# Side-chain substitutions in a nanobody against a Streptomyces ANTAR domain protein

The nanobody covered a largely hydrophobic patch of helices on an ANTAR domain-containing protein from Streptomyces, together with a neighbouring loop bearing charged side chains and the segment near the C terminus.

Target sequence: MSSPPTSPLDERDEMEALRRECEHLRAAVGAHEAVDQAIGVIVAVGRVEPAVAWDVLREVSMNRNRKLRLVADTLVAWASGRGELPDDVRRELRVRLASALRPT

Starting nanobody: QVQLVESGGGLVQPGGSLRLSCAASGSISRITPMGWYRQAPGKQRELVAHIVAFDATNYADSVKGRFTISRDNAKNTVYLQMNSLKPEDTAVYYCNEVPSPSERRLRGGGGGSGSWGQGTQVTVSS

Here is the predicted structure of the unmutated complex.
Amino acid sequence: MSSPPTSPLDERDEMEALRRECEHLRAAVGAHEAVDQAIGVIVAVGRVEPAVAWDVLREVSMNRNRKLRLVADTLVAWASGRGELPDDVRRELRVRLASALRPT
Amino acid sequence: QVQLVESGGGLVQPGGSLRLSCAASGSISRITPMGWYRQAPGKQRELVAHIVAFDATNYADSVKGRFTISRDNAKNTVYLQMNSLKPEDTAVYYCNEVPSPSERRLRGGGGGSGSWGQGTQVTVSS
């Protein structure tokens, strides 16, 4: 059995790969946190179940061609009193939420 | 707690119209889910219509297409426009905050989350 290579170049490449993965994981956590917060907002203001709120949020993102995280951030900011929703997002939220309120 | 006062009821012929108002004594958030309920003699209170954030609305099947809920946040007031009224619409009408879906399942469709007002009588006589 030969020993594994331990050159300085191999270690630097491995550290760069790990750092990049950490950056990707941090970004993913941040996006997930914003989406979860926005789901909670929709649950509270719409009186719907979390799964329904997720569907509403996803549909707004798709139908307005806006990144999911950006819609979520905008909704959380609005709920926190930090600005108004863009008119197209607000109208789409109304349509999607009205459809979701129908009893099943 | 915010006090809610219903008004606009009355006696009306079948096919007639009425507009109910729900005025709050204090501020209510423009995003607070609000509902109109009704209770006929000997029956349980039922949710008739509700409005949530962004003015999304829903209606009981018995009134869909005839009733319209709306609100004016500047006036701190929620409305129920009732058209094509029928004798079975006769009831005392109330407004209240709408509870979560799980609370509604627990308490039935007639439960509100706030205090109930005196209501306003709607009578549709043939």
């Amino acid at each position: 059995m030969s020993s594994p290579p331990t050159s300085p170049l191999d270690e630097r490449d491995e550290m760069e790969a790990l750092r990049r993965e950490c950056e990707h994981l941090r970004a993913a956590v941040g996006a997930h946190e914003a989406v979860d917060q926005a789901i909670g907002v929709i649950v509270a203001v719409g009186r719907v179940e979390p799964a329904v709120a997720w569907d509403v949020l996803r549909e707004v993102s798709m139908n307005r061609n806006r990144k999911l995280r950006l819609v979520a951030d905008t909704l959380v900011a609005w709920a926190s009193g930090r600005g108004e929703l863009p008119d197209d997002v607000r109208r789409e939220l109304r349509v999607r939420l009205a459809s979701a309120l129908r009893p099943t | 707690q915010v006090q809610l006062v219903e008004s606009g009821g009355g006696l009306v012929q079948p096919g007639g119209s009425l507009r109910l108002s729900c005025a709050a004594s204090g501020s209510i958030s423009r995003i607070t889910p609000m509902g109109w309920y009704r209770q006929a003699p000997g029956k349980q209170r039922e949710l008739v219509a509700h409005i949530v954030a962004f003015d999304a609305t829903n209606y009981a099947d018995s009134v869909k297409g005839r009733f319209t809920i709306s609100r004016d946040n500047a006036k701190n007031t929620v409305y129920l426009q009732m058209n094509s009224l029928k004798p079975e619409d006769t009831a005392v009408y109330y407004c209240n905050e709408v509870p979560s879906p799980s609370e509604r399942r627990l308490r039935g469709g007639g439960g509100g989350s706030g205090s109930w007002g005196q209501g306003t009588q709607v009578t549709v006589s043939s």

Residues were numbered sequentially along each chain, without an antibody numbering scheme. The binder's CDR2 lay across target Val45, Trp78, Leu85, Leu93, Leu97 and Leu101. CDR1 sat beside target Trp78, and CDR3 met the target loop from Arg47 to Glu49. All structures were modelled, and every verdict on binding was a prediction drawn from them, with nothing measured. Each mutant was compared with the reference, the best design up to that point, and its substitutions were carried forward only if it scored higher.

## CDR2 and the helical face

The first mutant changed Ala56 to Gln, Thr57 to Val and Asn58 to Glu. Ala56 had rested against target Arg94, Leu97 and Ala98, Thr57 had only grazed the surface, and Asn58 had hydrogen-bonded to the backbone of target Leu101. The mutant scored far below the starting design. No reliable pose emerged, but glutamine may have been too large for the space against the helix.

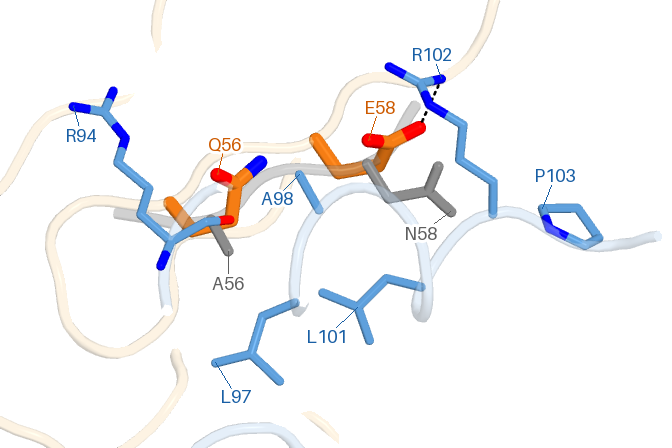
Ala56 to Gln and Asn58 to Glu near target Arg94, Leu97, Ala98 and Leu101, with old side chains gray, new ones orange and target residues blue. Dashes in these pictures mark polar contacts in a single prediction; some don't hold up in repeat predictions, and the text doesn't count them.

Arg30 to Glu, Ala53 to Ile and Phe54 to Tyr were made together. Arg30 had formed a salt bridge with target Glu84, Ala53 a backbone-to-backbone hydrogen bond with target Val45, and Phe54 had nestled among target Trp78, Leu85, Leu93 and Arg94. This combination scored far below the reference and could not be placed with confidence. Charge repulsion and crowding were both plausible causes.

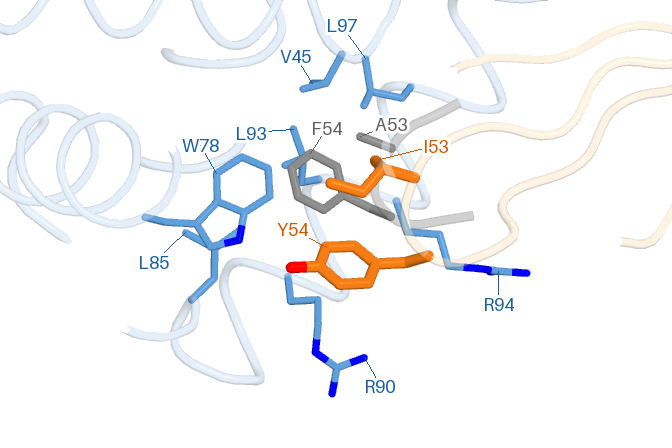
Phe54 to Tyr and Ala53 to Ile, with target Val45, Trp78, Leu85 and Leu93.

Binder Val52, which lay against target Gly46, Leu97 and Leu101, was changed to Met. The mutant scored below the reference. Met52 retained only Leu101, and binder Ala53 lost its backbone bond to target Val45, although new contacts appeared at target Ala98 and Pro103. The longer side chain probably shifted CDR2 out of its close fit.

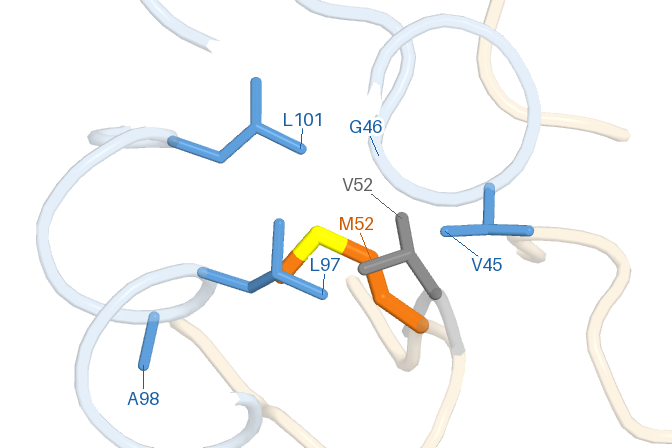
Val52 to Met, with target Val45, Gly46, Leu97 and Leu101.

## CDR1 and the surface around target Trp78

The next mutant combined Ile31 to Arg, Thr57 to Lys and Pro101 to Ala. Ile31 had touched target Val45 and Trp78, Thr57 was peripheral, and Pro101 had lain along target Arg47, Val48 and Glu49. It scored above the reference, and all three substitutions were kept. Arg31 stayed against target Trp78 and added hydrogen bonds to the backbone of that residue and Ala79. Lys57 made little contact, while Ala101 still met target Val48 and Glu49. The gain could not be assigned to any one change.

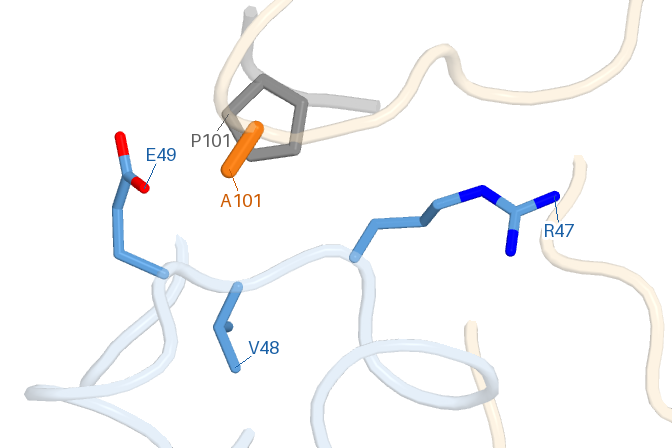
Pro101 to Ala beside target Arg47, Val48 and Glu49.

Arg31 to Tyr was paired with Thr32 to Ala, replacing the arginine bonded to target Trp78 and Ala79 and a threonine that brushed target Arg47. The pair scored below the reference. Tyr31 touched Trp78 without the hydrogen bonds, Ala32 made no lasting contact, and binder Pro33 came away from target Val45. Either substitution may have altered how CDR1 sat.

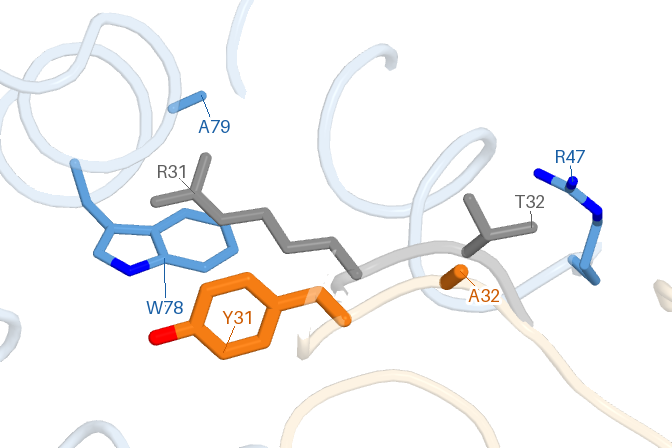
Arg31 to Tyr and Thr32 to Ala, with target Arg47, Trp78 and Ala79.

Arg31 to Leu, made alone, also replaced the side chain bonded to the backbone of target Trp78 and Ala79. The score was about level with the reference, so Arg31 stayed. Leu31 leaned on target Val45 and Trp78, suggesting that aliphatic packing could make up for the lost hydrogen bonds.

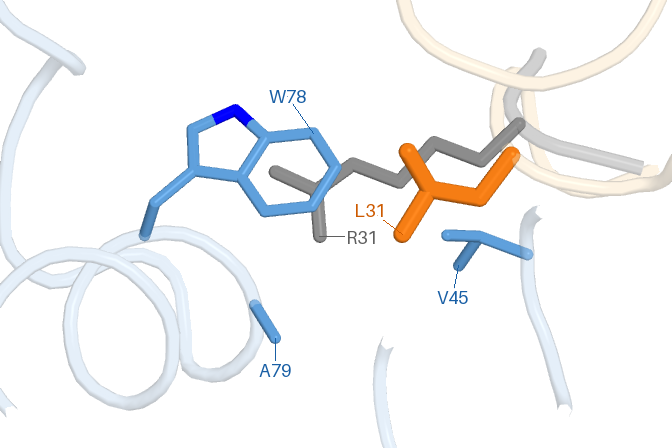
Arg31 to Leu, with target Val45, Trp78 and Ala79.

## The target's C-terminal segment and charged loop

In CDR2, His50, a neighbour of target Leu101, was changed to Met. This mutant scored above the reference and replaced it. Met50 kept the Leu101 contact, binder Val52 gained one with target Leu97, and binder Arg104 bonded to the backbone of target Arg102, while binder Val98 lost its packing against target Arg47. A flexible, nonpolar side chain probably suited the leucine better than a polar ring did.

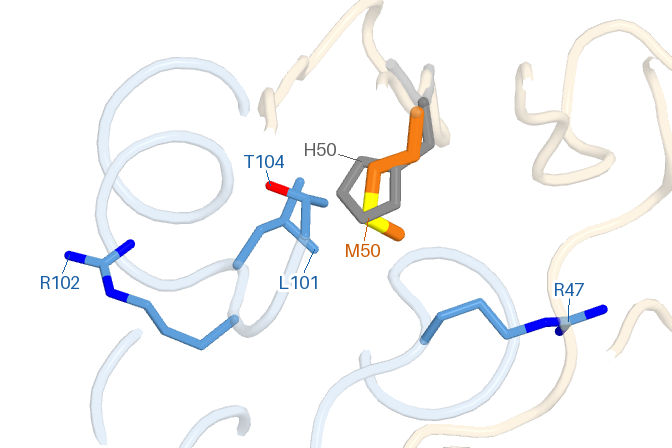
His50 to Met, with target Arg47, Leu101 and Arg102.

Ala53 to Leu and Ala101 to Leu enlarged two binder alanines, the first bonded through its backbone to target Val45 and the second resting on target Val48 and Glu49. The result fell far below the reference, with no dependable model of the complex. One or both sites may have lacked room for leucine.

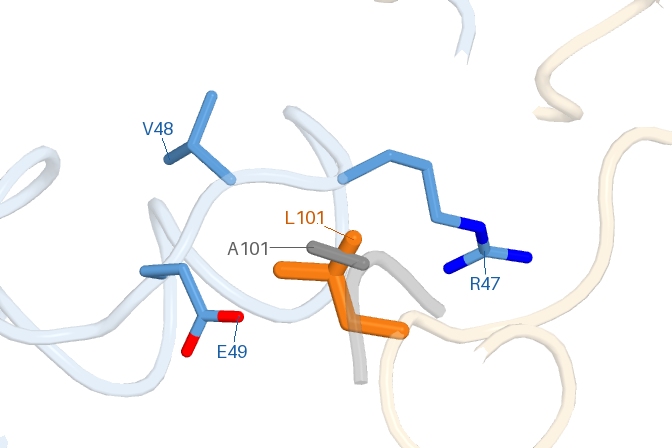
Ala101 to Leu beside target Arg47, Val48 and Glu49.

Arg104 to Ser shortened a CDR3 side chain that had hydrogen-bonded to the backbones of target Arg47 and Arg102. On its own, it scored far below the reference. Ser104 had no stable partner, binder Ala101 lost target Val48 and Glu49, and binder Phe54 lost target Val45. By spanning two target loops, the long arginine had apparently helped hold CDR3 in place.

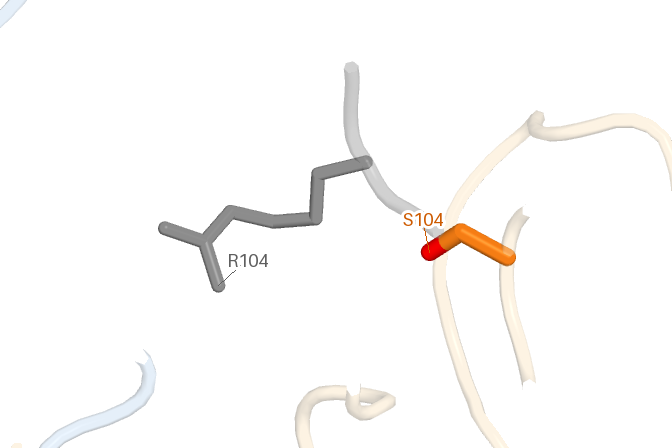
Arg104 to Ser, with the old binder laid onto the new pose and no target residue near enough to draw.

## The hydrophobic patch and its rim

Phe54 to Val came with Tyr59 to Leu and Arg104 to Lys. Phe54 had been surrounded by target Val45, Trp78, Leu85, Arg90, Leu93 and Arg94, Tyr59 had no regular partner, and Arg104 had bridged the two target loops. The mutant scored far below the reference, and its pose was uncertain. Valine probably underfilled the patch, and lysine may not have reproduced arginine's hydrogen bonds.

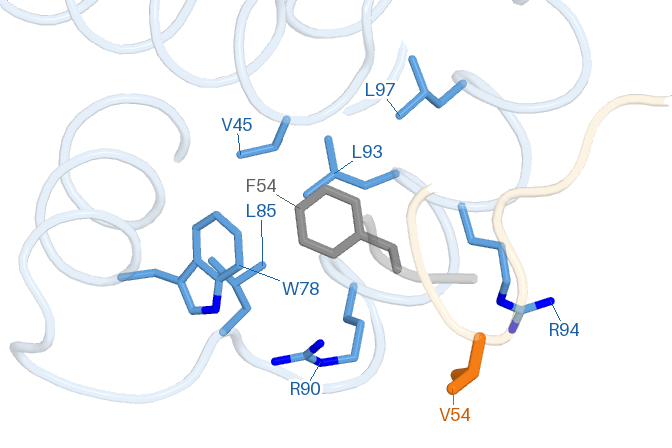
Phe54 to Val, laid onto the earlier design's pose, with target Trp78, Leu85, Leu93 and Arg94.

Another mutant changed Pro33 to Phe and Ala101 back to Pro. Pro33 had sat against target Arg47, and Ala101 against target Val48 and Glu49. It scored far below the reference and yielded no trustworthy pose. Because the starting design had accommodated Pro101, the bulky Phe33 was the likelier cause, although it was not tested alone.

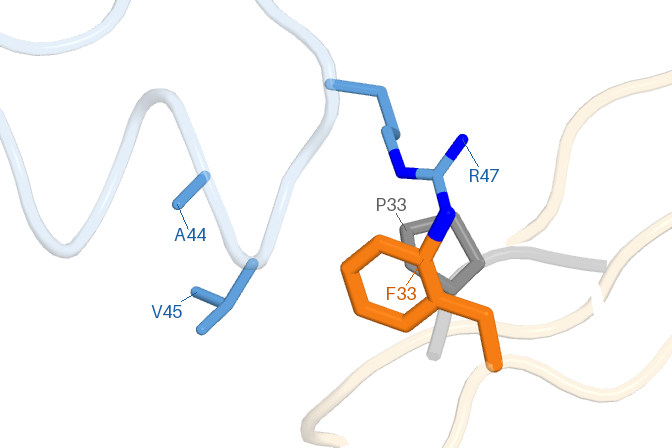
Pro33 to Phe, with target Ala44, Val45 and Arg47.

Asp55 to Tyr, Val98 to Gln and Arg104 to Phe were introduced together. Asp55 had skimmed target Arg94, the backbone of Val98 had bonded to target Arg47, and Arg104 had reached the backbones of target Arg47 and Arg102. The score dropped far below the reference, and no clear binding mode was predicted. Loss of the arginine may have sufficed, as it had with serine.

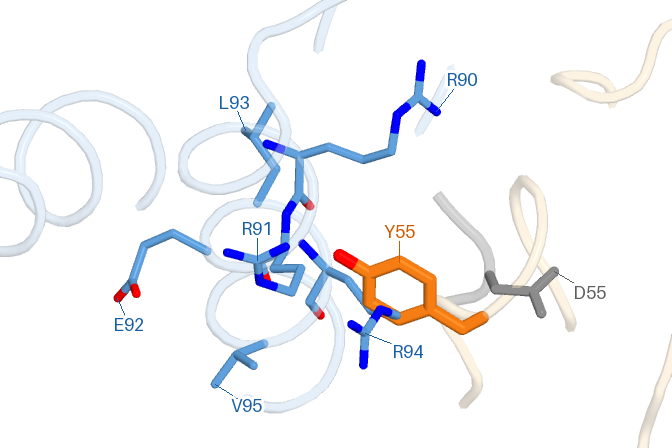
Asp55 to Tyr, laid onto the earlier design's pose, beside target Arg90 through Val95.

Arg31 to Phe, Ala53 to Pro and Ser102 to Phe each replaced a hydrogen-bonding residue. Arg31 had bonded to target Trp78 and Ala79, Ala53 to target Val45, and Ser102 to target Glu49. Together they scored far below the reference. Phe31 and Pro53 still touched Trp78 and Val45, respectively, and Phe102 hardly reached Glu49, but all those bonds were gone. Proline has no amide hydrogen to donate, which may explain the broken backbone pairing.

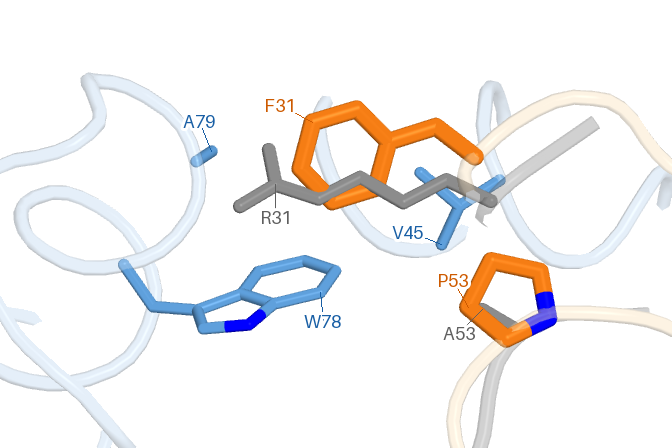
Arg31 to Phe and Ala53 to Pro, with target Val45, Trp78 and Ala79.

Arg31 to Leu was then combined with Asn58 to Arg and Ala101 to Ser. Arg31 had engaged target Trp78 and Ala79, Asn58 the backbones of target Ala98 and Leu101, and Ala101 target Val48 and Glu49. This mutant scored far below the reference. Leu31 touched Trp78 and Ser101 bonded to Glu49, while Arg58 bonded to the backbones of target Gly46 and Leu97. Binder Val52 lost target Leu97 and Leu101, and binder Arg104 lost target Arg47. Since Leu31 alone had been neutral earlier, Arg58 or Ser101 probably displaced more useful contacts.

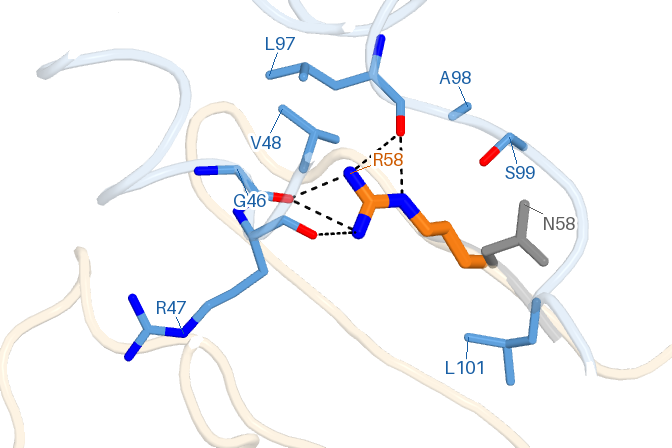
Asn58 to Arg, with target Gly46, Leu97, Ala98 and Leu101.

Val98 to Tyr altered the CDR3 residue whose backbone bonded to target Arg47. The mutant scored roughly even with the reference and was not kept. Tyr98 preserved the bond and added packing against Arg47, a gain perhaps offset by contacts lost at target Val45, Ala79 and Leu101.

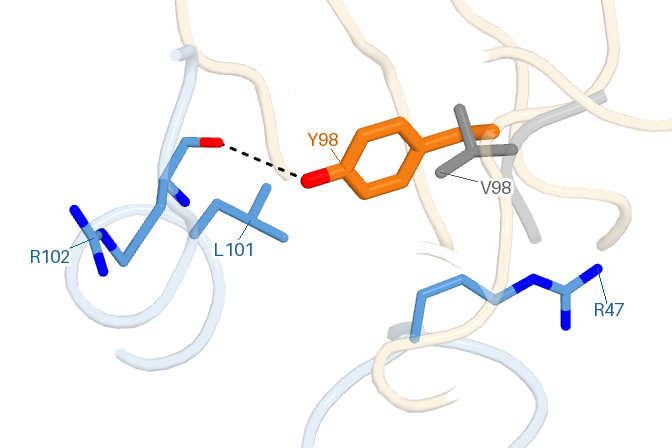
Val98 to Tyr, with target Arg47, Leu101 and Arg102.

Phe54 to Tyr, this time alone, added a hydroxyl to the ring seated among target Trp78, Leu85, Leu93 and their neighbours. It scored far below the reference, and no convincing pose was found. The nonpolar site probably offered the hydroxyl neither room nor a hydrogen-bond partner.

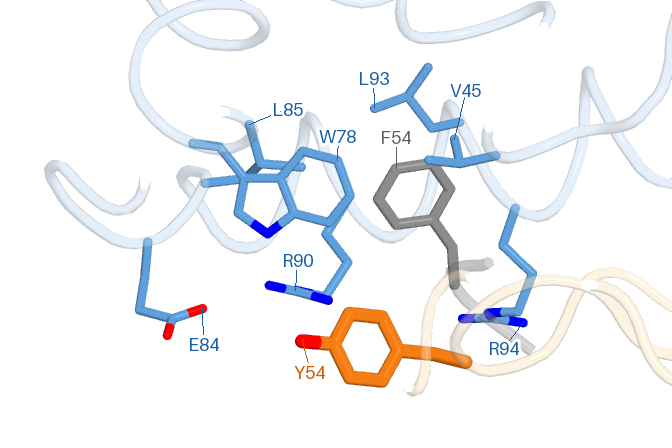
Phe54 to Tyr, laid onto the earlier design's pose, with target Val45, Trp78, Leu85 and Leu93.

Pro33 to Ala was made with Gly111 to Tyr. Pro33 had contacted target Arg47, whereas Gly111 in CDR3 had no persistent target contact. The pair scored above the reference, and both were carried forward. Ala33 still met Arg47, and Tyr111 remained without a steady partner. Binder Arg31 gained packing against target Ala79, while binder Val52 lost target Leu97. These small shifts did not explain the improvement.

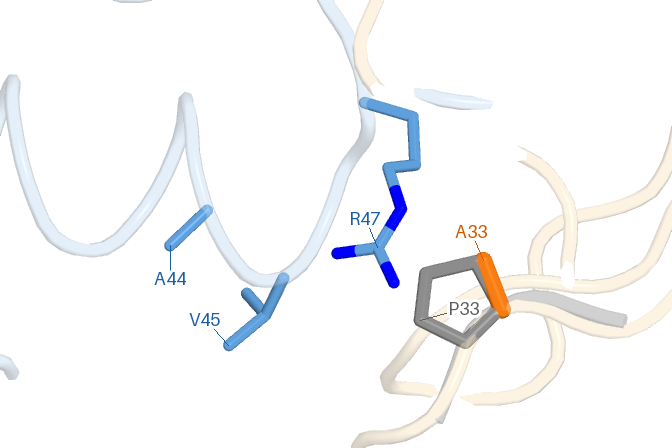
Pro33 to Ala, with target Ala44, Val45 and Arg47.

Phe54 to Leu, Ser100 to Arg and Ser102 to Ile followed. Phe54 had filled the hydrophobic patch, Ser100 had lightly touched target Arg47, and Ser102 had bonded to target Glu49. The mutant scored below the reference. Leu54 kept target Trp78, Leu85, Arg90 and Leu93 and a backbone bond to Arg94, but no longer packed against Val45, Arg94 or Leu97. Arg100 remained marginal, Ile102 lost the Glu49 bond, and binder Arg104 released target Arg102. Looser packing and lost hydrogen bonds may both have contributed.

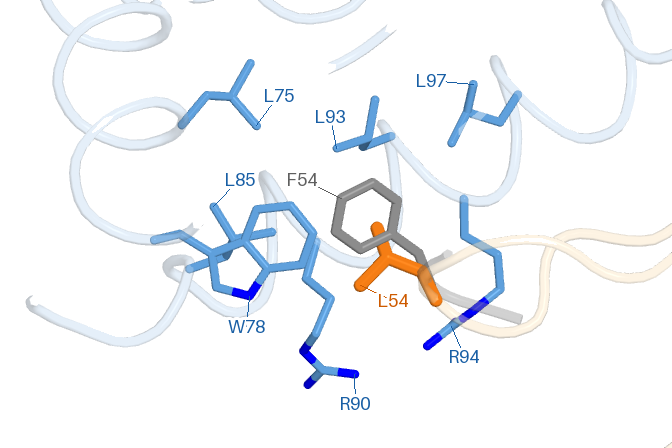
Phe54 to Leu, with target Trp78, Leu85, Leu93 and Leu97.

## CDR2 beside target Leu101

Met50 to His restored the original residue where methionine now lay against target Leu101 and Pro103. The mutant scored far below the reference. His50 touched only Leu101, and although contacts formed at target Arg47 and Arg102, binder Arg31 lost its packing against target Trp78 and its bonds to the target backbone. Position 50 thus appeared to influence how the whole binder was seated.

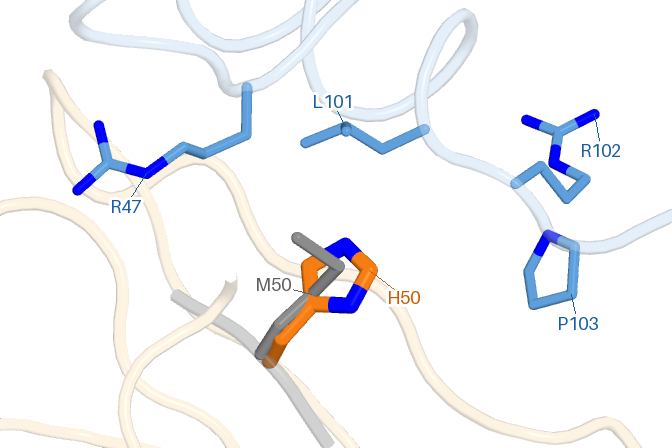
Met50 to His, with target Arg47, Leu101, Arg102 and Pro103.

## The interface as a whole

The best design carried Ile31 to Arg, Pro33 to Ala, His50 to Met, Thr57 to Lys, Pro101 to Ala and Gly111 to Tyr. It scored far above the starting nanobody, and its interface was predicted with confidence.

Final nanobody: QVQLVESGGGLVQPGGSLRLSCAASGSISRRTAMGWYRQAPGKQRELVAMIVAFDAKNYADSVKGRFTISRDNAKNTVYLQMNSLKPEDTAVYYCNEVPSASERRLRGGGYGSGSWGQGTQVTVSS

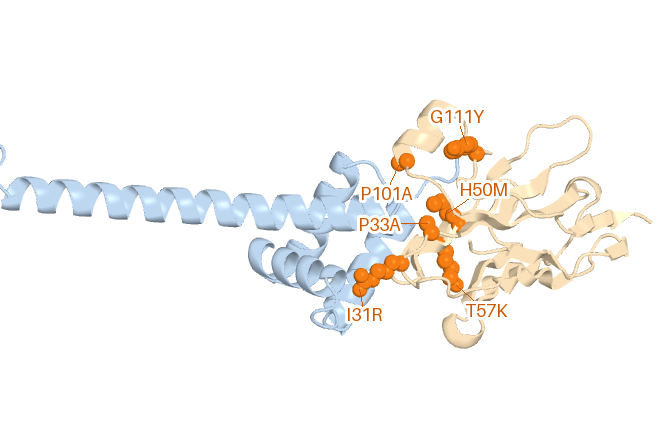
The final complex, with the target pale blue, the binder pale orange and side chains that differ from the start as orange spheres.

The predictions favored a binder with a closely fitted, nonpolar CDR2 core. Single substitutions supported Phe54 in the patch around target Trp78, Leu85 and Leu93, a compact Val52 near target Gly46, and Met50 against target Leu101 and Pro103. In CDR3, they supported Arg104, which reached the backbones of target Arg47 and Arg102.

Combined substitutions pointed less directly to small residues at binder positions 33, 53, 56 and 101, to Asn58 against the target backbone, and to Ser102 at target Glu49. Binder Glu97 and Arg105, never varied, formed salt bridges with target Arg47 and Glu49, respectively. Binder position 31 accepted arginine or leucine, and position 98 valine or tyrosine.

The predictions disfavored tyrosine at binder position 54, methionine at 52, histidine at 50 and serine at 104. They also went against every mutant that replaced Ala53 or Ala56, put a bulky ring at position 33, or gave up the hydrogen bonds of Asn58, Ser102 or Arg104.